# Tuning a two-helix minibinder, one swap at a time

The target is zinc finger MYM-type protein 1-like from Aphis craccivora, and the sequence here may be a single domain of it.

Target: MSDTTKKCIESVSFFGLLNAIAVFVRESYLRMNKWETTSKFKFISVIGETRWWAKDRCVSKIFGSYNNPKDSLFVDIIQTLHEIYITDTFVPDVRFKAKTYIDALLKYETIVMSQIYLQMFASTTSLSLYLQTNGMDILRAYKMVKHTINTLENQSRNSEQVICVSDQFVCWANELF

Starting minibinder: QKKIRDFSKFISSFYEFLIELLRKIEKIIEEALKKRGDDDDDDEIVIRIFRRLFFRFLNDFVR

The predicted pose of the binder on its target:
């Protein structure tokens, strides 16, 4: 109960933040307009209590691929929230909320969590896609689970790599601000 | 240095949690495979169990 519940609670906090930002921008025409004037990319979808692949897409759109932040929406999202924060036509409650989301996105813990999930998504994608295939071979699927476990075990023993990738993400983002 | 070590333990805990979930799924499917025999209909049943358990655990992990 404790370890499983603890990890689920921490995961909800991260995805809760991403969903809250998505809702915050999408629920107002004026806030969506700020996004559209800041970025040429499509904004993220609301994720709520959606399935694993929807959360994978959301994290991937915001933070990019593992160790490849290029084409991610992270900087554009920060800039959009900043534009909301500094624009006086938005009421103070909305402007403060935008600032709070900026601060949350810039926390090192948030960036580390993003890279953990990106790595785990990348490690489980082949299995997830195969399990959705019509006519799959159950013995192959079973062997893919064993392979996925081995991959995750190797990654678990090399956790400093995630920290290094997170630092590189921070460096990349700072270069674009 | 201490901050990096704290994150490393945190990261390892997330990986161990997901690995534990996948190992539980592995054991359940392994037992089901041992019982099924060579019937193709048994394969379809095991496949449905596998999909349901895998995606439920992953959804719980990101929930």

The site is a mostly helical surface with many hydrophobic side chains. The binder's first helix runs from target Val112 and Ile116 past Leu152 and Ile149 to Tyr142. Its second helix returns across target Ile138, Leu131 and Leu127 to Trp52.

All structures and outcomes here are computed predictions, and none is confirmed by experiment. Each step makes one swap in the binder and compares the result with the running best.

## 1. R63E

Problem: What does reversing the charge of the binder's last residue do?

Solution: R63E leaves predicted affinity about the same. Arginine only grazes target Lys55, and glutamate merely brushes that lysine and a few nearby residues, so this tail probably contributes little. The starting design remains the running best.

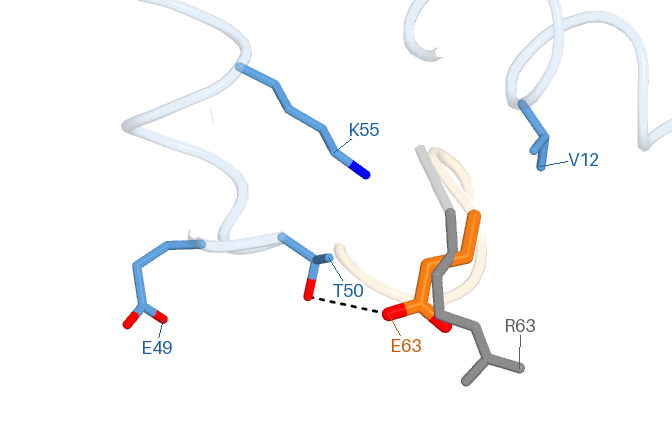
R63E, with the old side chain gray, the new one orange and target Val12, Glu49, Thr50 and Lys55 blue. The close-ups each come from a single predicted structure, whose polar contacts are dashed; only those that persist from model to model count as bonds in the text.

## 2. E30R

Problem: How does a charge reversal fare late in the first helix?

Solution: E30R is a draw in silico and is not kept. Arginine still rests against target Tyr142 but gives up glutamate's hydrogen bond to it. Binder Glu26 gains one to the same tyrosine, which may compensate.

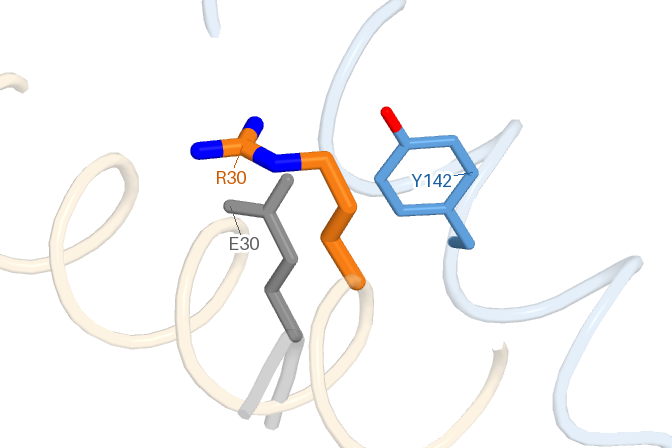
E30R beside target Tyr142.

## 3. E30M

Problem: What if the same position carries an uncharged methionine?

Solution: Predicted affinity holds steady with E30M, and glutamate stays. Methionine lies against target Tyr142 without the hydrogen bond, suggesting that this bond is dispensable.

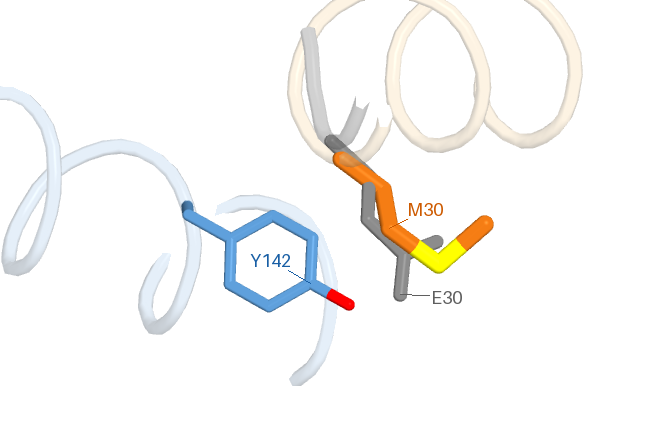
E30M beside target Tyr142.

## 4. F54L

Problem: Midway along the second helix, how does leucine compare with phenylalanine?

Solution: F54L brings a predicted loss and is dropped. The ring reaches target Leu127, Ser128 and Leu131, while leucine reaches only the two leucines. The smaller side chain probably covers this patch less fully.

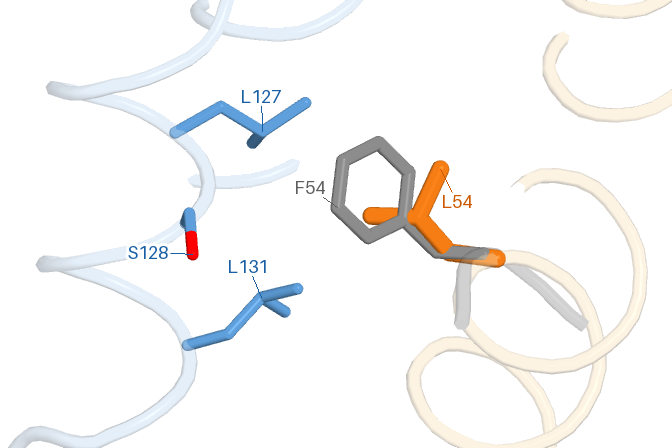
F54L with target Leu127, Ser128 and Leu131.

## 5. F7L

Problem: What does the same exchange do early in the first helix?

Solution: F7L makes little predicted difference and is not adopted. Leucine retains contact with target Tyr108 and Val112 but loses Glu109 and Ile163. Far away, binder Arg63 gains a salt bridge to target Glu49. Either the ring matters little here or the changes offset each other.

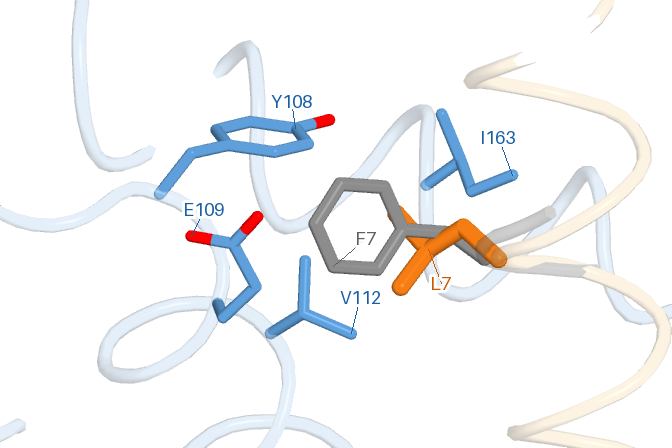
F7L with target Tyr108, Glu109, Val112 and Ile163.

## 6. F54I

Problem: Does isoleucine, which branches next to the backbone, suit binder position 54?

Solution: F54I underperforms in silico, so the starting design stands. Of the ring's three target partners, only Leu131 remains. Hydrophobic character alone appears insufficient without the reach of a ring.

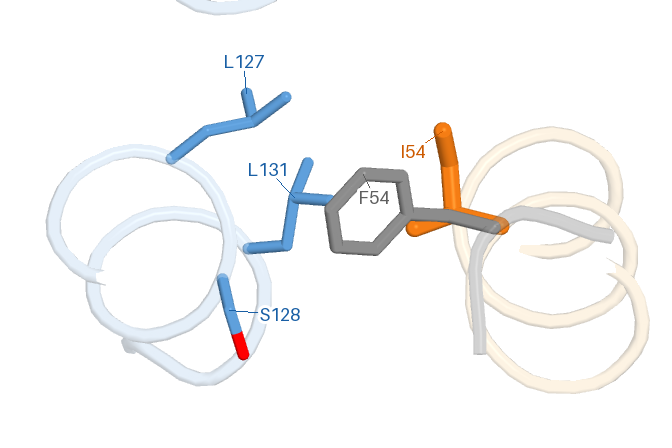
F54I with target Leu127, Ser128 and Leu131.

## 7. F54Y

Problem: What happens when that ring carries a hydroxyl?

Solution: Predicted affinity increases, and the F54Y design becomes the running best. Tyrosine preserves the packing against target Leu127, Ser128 and Leu131 and adds a hydrogen bond to Ser128. A serine among leucines plausibly suits a side chain that offers both a broad nonpolar face and a polar tip.

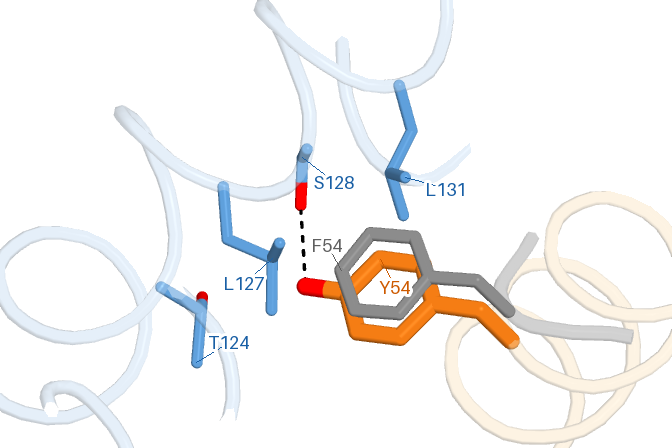
F54Y with target Thr124, Leu127, Ser128 and Leu131.

## 8. L58R

Problem: One turn further along, how does arginine do in place of leucine?

Solution: L58R gives a predicted loss and is discarded. Both side chains lie against target Trp52, so that contact does not explain the result. Binder Phe55 loses its own contact with the tryptophan, and placing a charge among hydrophobic neighbours may also be costly.

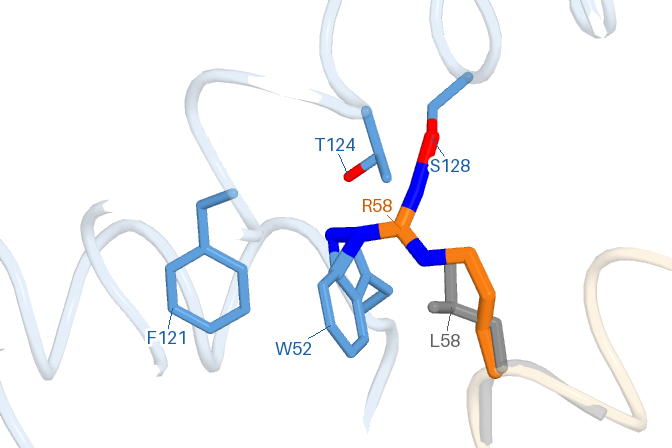
L58R with target Trp52, Phe121, Thr124 and Ser128.

## 9. R51Q

Problem: What comes of trading a second-helix arginine for a shorter, neutral glutamine?

Solution: With R51Q, predicted affinity decreases, so arginine stays. It hydrogen-bonds to the backbone of target Leu131 and Thr133, whereas glutamine bonds only to Leu131. Both touch target Met136. Arginine's length and multiple donors likely let it bridge the carbonyls where this target helix ends.

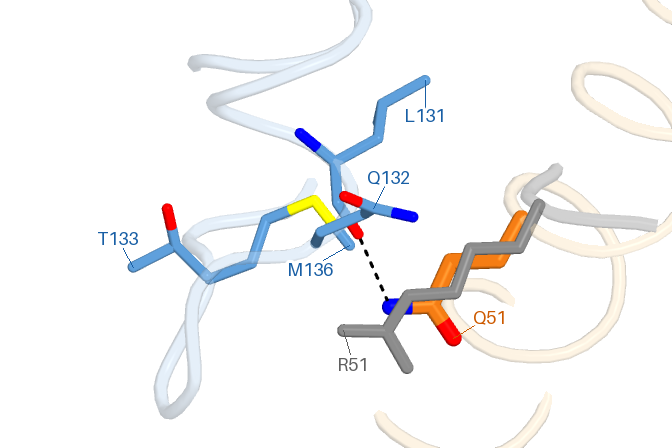
R51Q with target Leu131, Gln132, Thr133 and Met136.

## 10. S8E

Problem: Early in the first helix, what if a small serine becomes glutamate?

Solution: S8E outperforms in silico and joins F54Y in the running best. Serine's hydrogen bond to target Ser159 disappears, and glutamate only skims target Glu160, so the local contacts do not explain the gain.

Elsewhere, binder Phe7 picks up target Met113 and Ile116, and binder Phe10 picks up target Tyr117, while binder Phe14 and Leu18 lose contacts. The benefit may come from a change in how the helix sits.

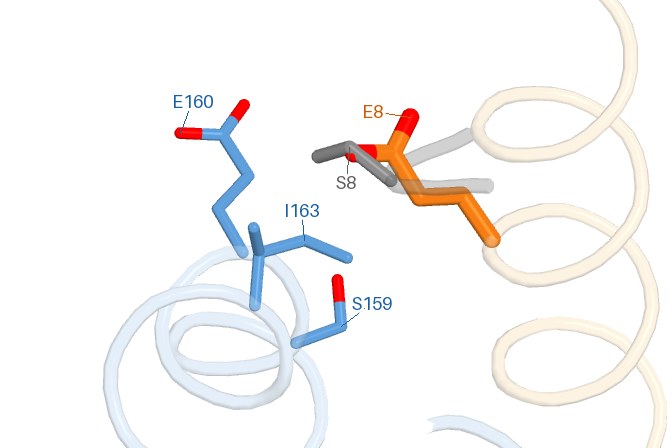
S8E with target Ser159, Glu160 and Ile163.

## 11. I29V

Problem: What is the effect of trimming one carbon from an isoleucine late in the first helix?

Solution: I29V is a predicted loss and is set aside. Valine touches the same target residues, Ile138 and Tyr142, leaving no obvious local cause. It may fill the space less snugly, though contacts also shift around distant binder Phe7.

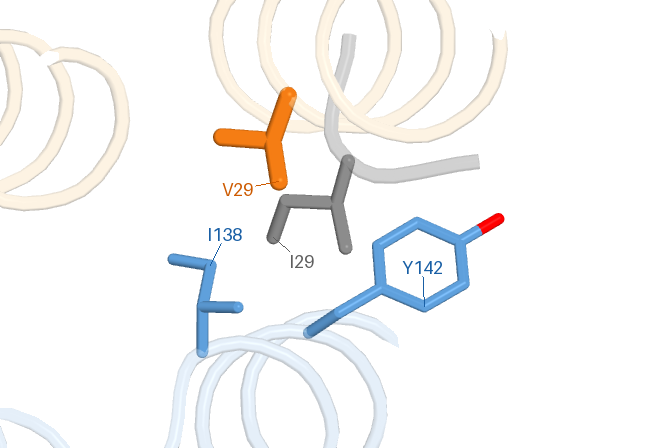
I29V with target Ile138 and Tyr142.

## 12. L22I

Problem: In the middle of the first helix, does it matter where a side chain branches?

Solution: L22I produces a large predicted loss and is rejected. Leucine meets target Leu127, Thr148 and Ile149, but isoleucine meets only Ile149. The two are the same size, so shape is the likely cause: leucine branches further out, placing its bulk nearer the target.

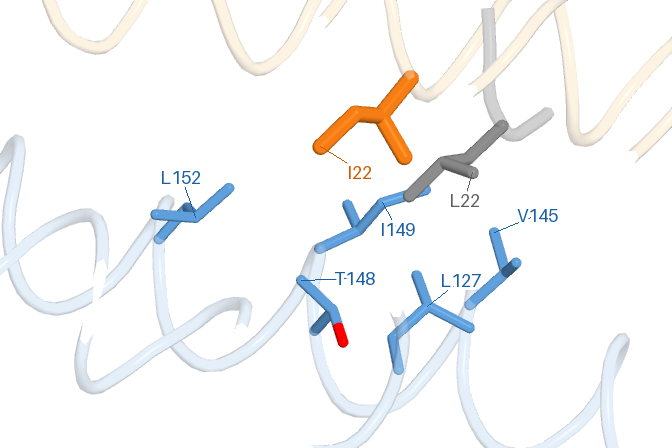
L22I with target Leu127, Val145, Thr148, Ile149 and Leu152.

## 13. E8D

Problem: What if the acidic side chain at binder position 8 is one carbon shorter?

Solution: Predicted affinity decreases sharply with E8D, and glutamate stays. Aspartate puts its negative charge close to target Glu160, and binder Phe7 loses target Met113 and Ile116. Repulsion may contribute, since a shorter side chain has less freedom to steer its charge away.

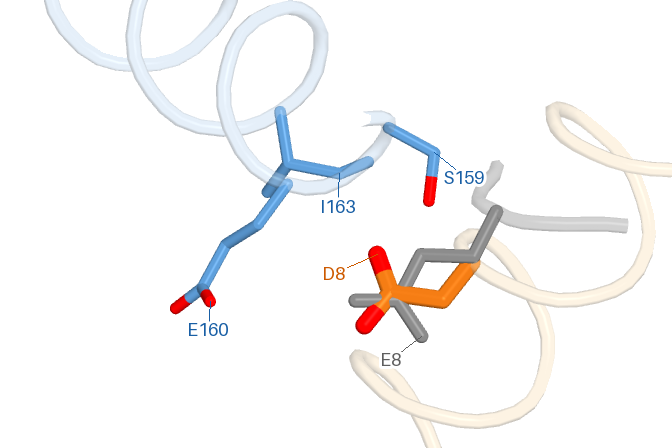
E8D with target Ser159, Glu160 and Ile163, the old binder laid onto the new pose.

## 14. L22V

Problem: How does the smaller valine fare at binder position 22?

Solution: L22V underperforms in silico by a wide margin and is dropped. Like isoleucine, valine holds on to target Ile149 and loses Leu127 and Thr148. Both branch next to the backbone, supporting the idea that leucine's reach matters.

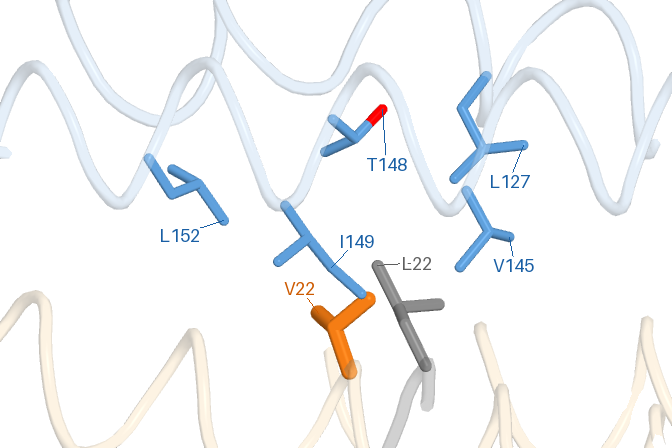
L22V with target Leu127, Val145, Thr148, Ile149 and Leu152.

## 15. E30V

Problem: And what does valine do at binder position 30?

Solution: E30V comes out level in silico, leaving the running best unchanged. Valine contacts target Tyr142 without glutamate's hydrogen bond. Acidic, basic and nonpolar side chains all seem acceptable here.

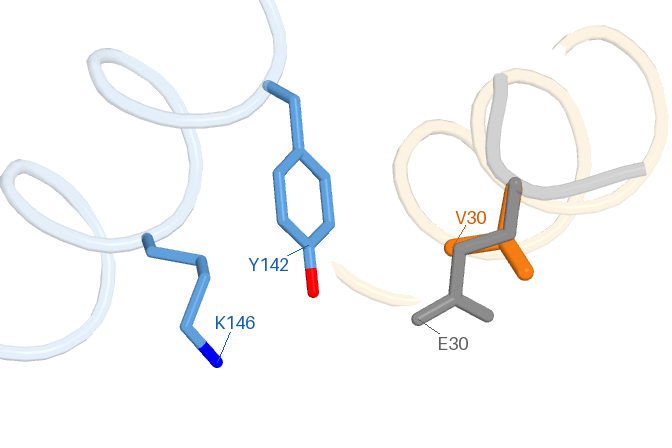
E30V with target Tyr142 and Lys146.

## 16. F10Y

Problem: What does adding a hydroxyl do to a ring on the first helix?

Solution: F10Y yields a predicted loss and is not kept. Phenylalanine nestles among target Cys8, Ile116, Tyr117 and Met120, while tyrosine instead contacts target Glu10 and Met113. The largely nonpolar pocket may have no place for a hydroxyl, displacing the ring.

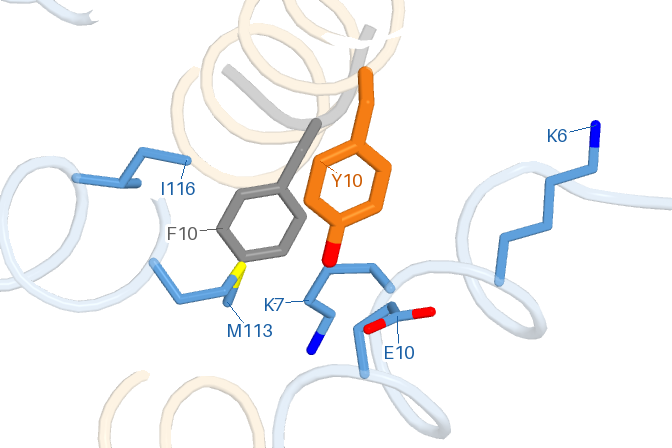
F10Y with target Lys6, Lys7, Glu10, Met113 and Ile116, the old binder laid onto the new pose.

## 17. Y54T

Problem: How does a hydroxyl without a ring perform at binder position 54?

Solution: Y54T causes a large predicted loss, so tyrosine stays. Tyrosine covers target Leu127, Ser128 and Leu131 and hydrogen-bonds to Ser128 and the Thr124 backbone. The threonine variant cannot be placed reliably on the target, so its contacts are unknown. It is presumably too short to do either job.

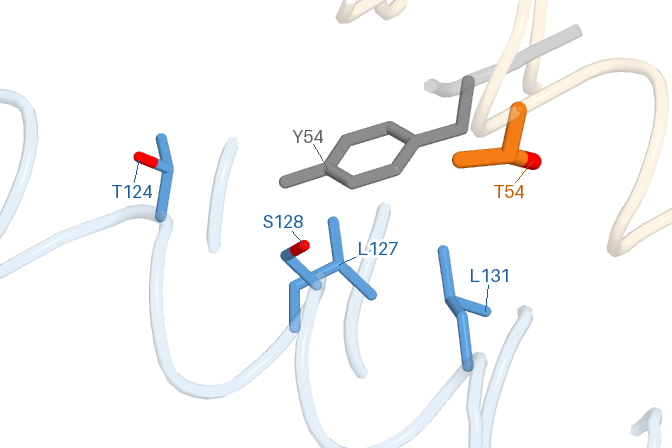
Y54T with target Thr124, Leu127, Ser128 and Leu131.

## 18. I47T

Problem: Early in the second helix, what happens with a smaller, more polar side chain?

Solution: Predicted affinity decreases with I47T, and the swap is discarded. Isoleucine touches target Met136 and Ile138, but threonine touches only Met136. This hydrophobic patch probably needs more nonpolar surface than threonine offers.

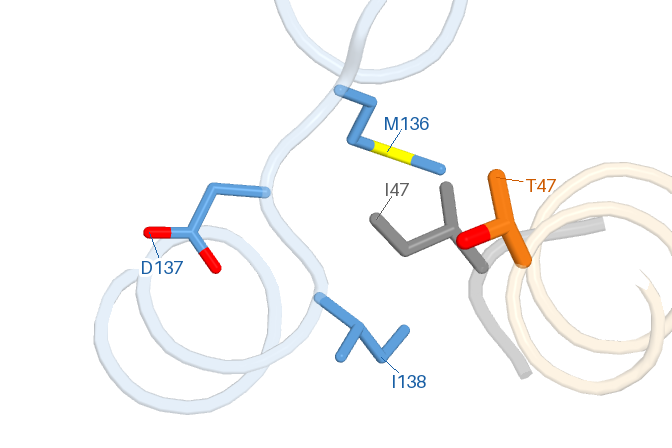
I47T with target Met136, Asp137 and Ile138.

## 19. I47M

Problem: What about a longer, unbranched side chain at that position?

Solution: I47M delivers a predicted gain and enters the running best. Methionine keeps target Met136 and Ile138 and also reaches Ala141, likely because its flexible chain extends further into the patch. Binder Arg51 also gains a hydrogen bond to the backbone of target Gly135.

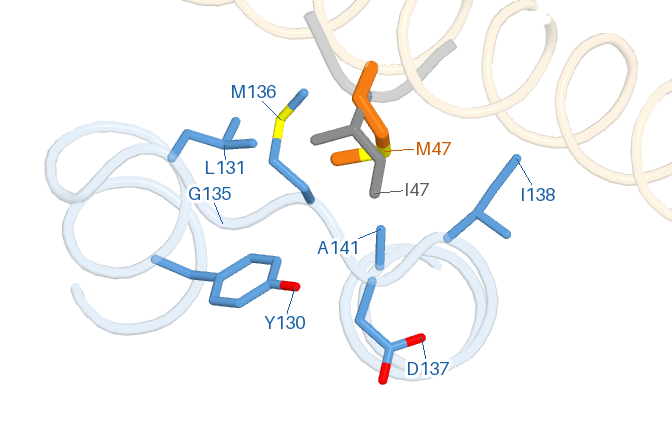
I47M with target Tyr130, Leu131, Gly135, Met136, Asp137, Ile138 and Ala141.

## The final design

The overall best carries S8E, I47M and F54Y. Together they give a large predicted gain over the start, with a confidently modelled interface.

Final minibinder: QKKIRDFEKFISSFYEFLIELLRKIEKIIEEALKKRGDDDDDDEIVMRIFRRLYFRFLNDFVR

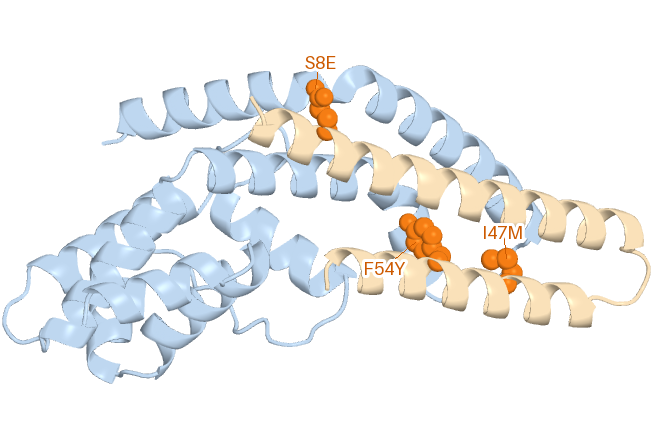
The final complex, with the target pale blue, the binder pale orange and the side chains changed by S8E, I47M and F54Y as orange spheres.

## What this target wants

The predictions favor hydrophobic side chains with enough reach. On the binder's first helix, that means leucine at 22 against target Leu127, Thr148 and Ile149, phenylalanine at 10 beside target Ile116 and Met120, and isoleucine at 29. On the second, it means methionine at 47 extending to target Ala141 and leucine at 58 against target Trp52.

They also favor polar groups that can reach a partner: binder Tyr54 bonds to target Ser128, and binder Arg51 to the target backbone around Leu131. Glutamate is preferred at binder position 8 for uncertain reasons, since it too sits near the like charge of target Glu160 in the final model. Binder positions 7, 30 and 63 tolerate the swaps tried.

In the binder, the predictions argue most strongly against isoleucine or valine at 22, aspartate at 8 and threonine at 54. They also disfavor leucine or isoleucine at 54, smaller side chains at 29, 47 and 51, tyrosine at 10 and arginine at 58.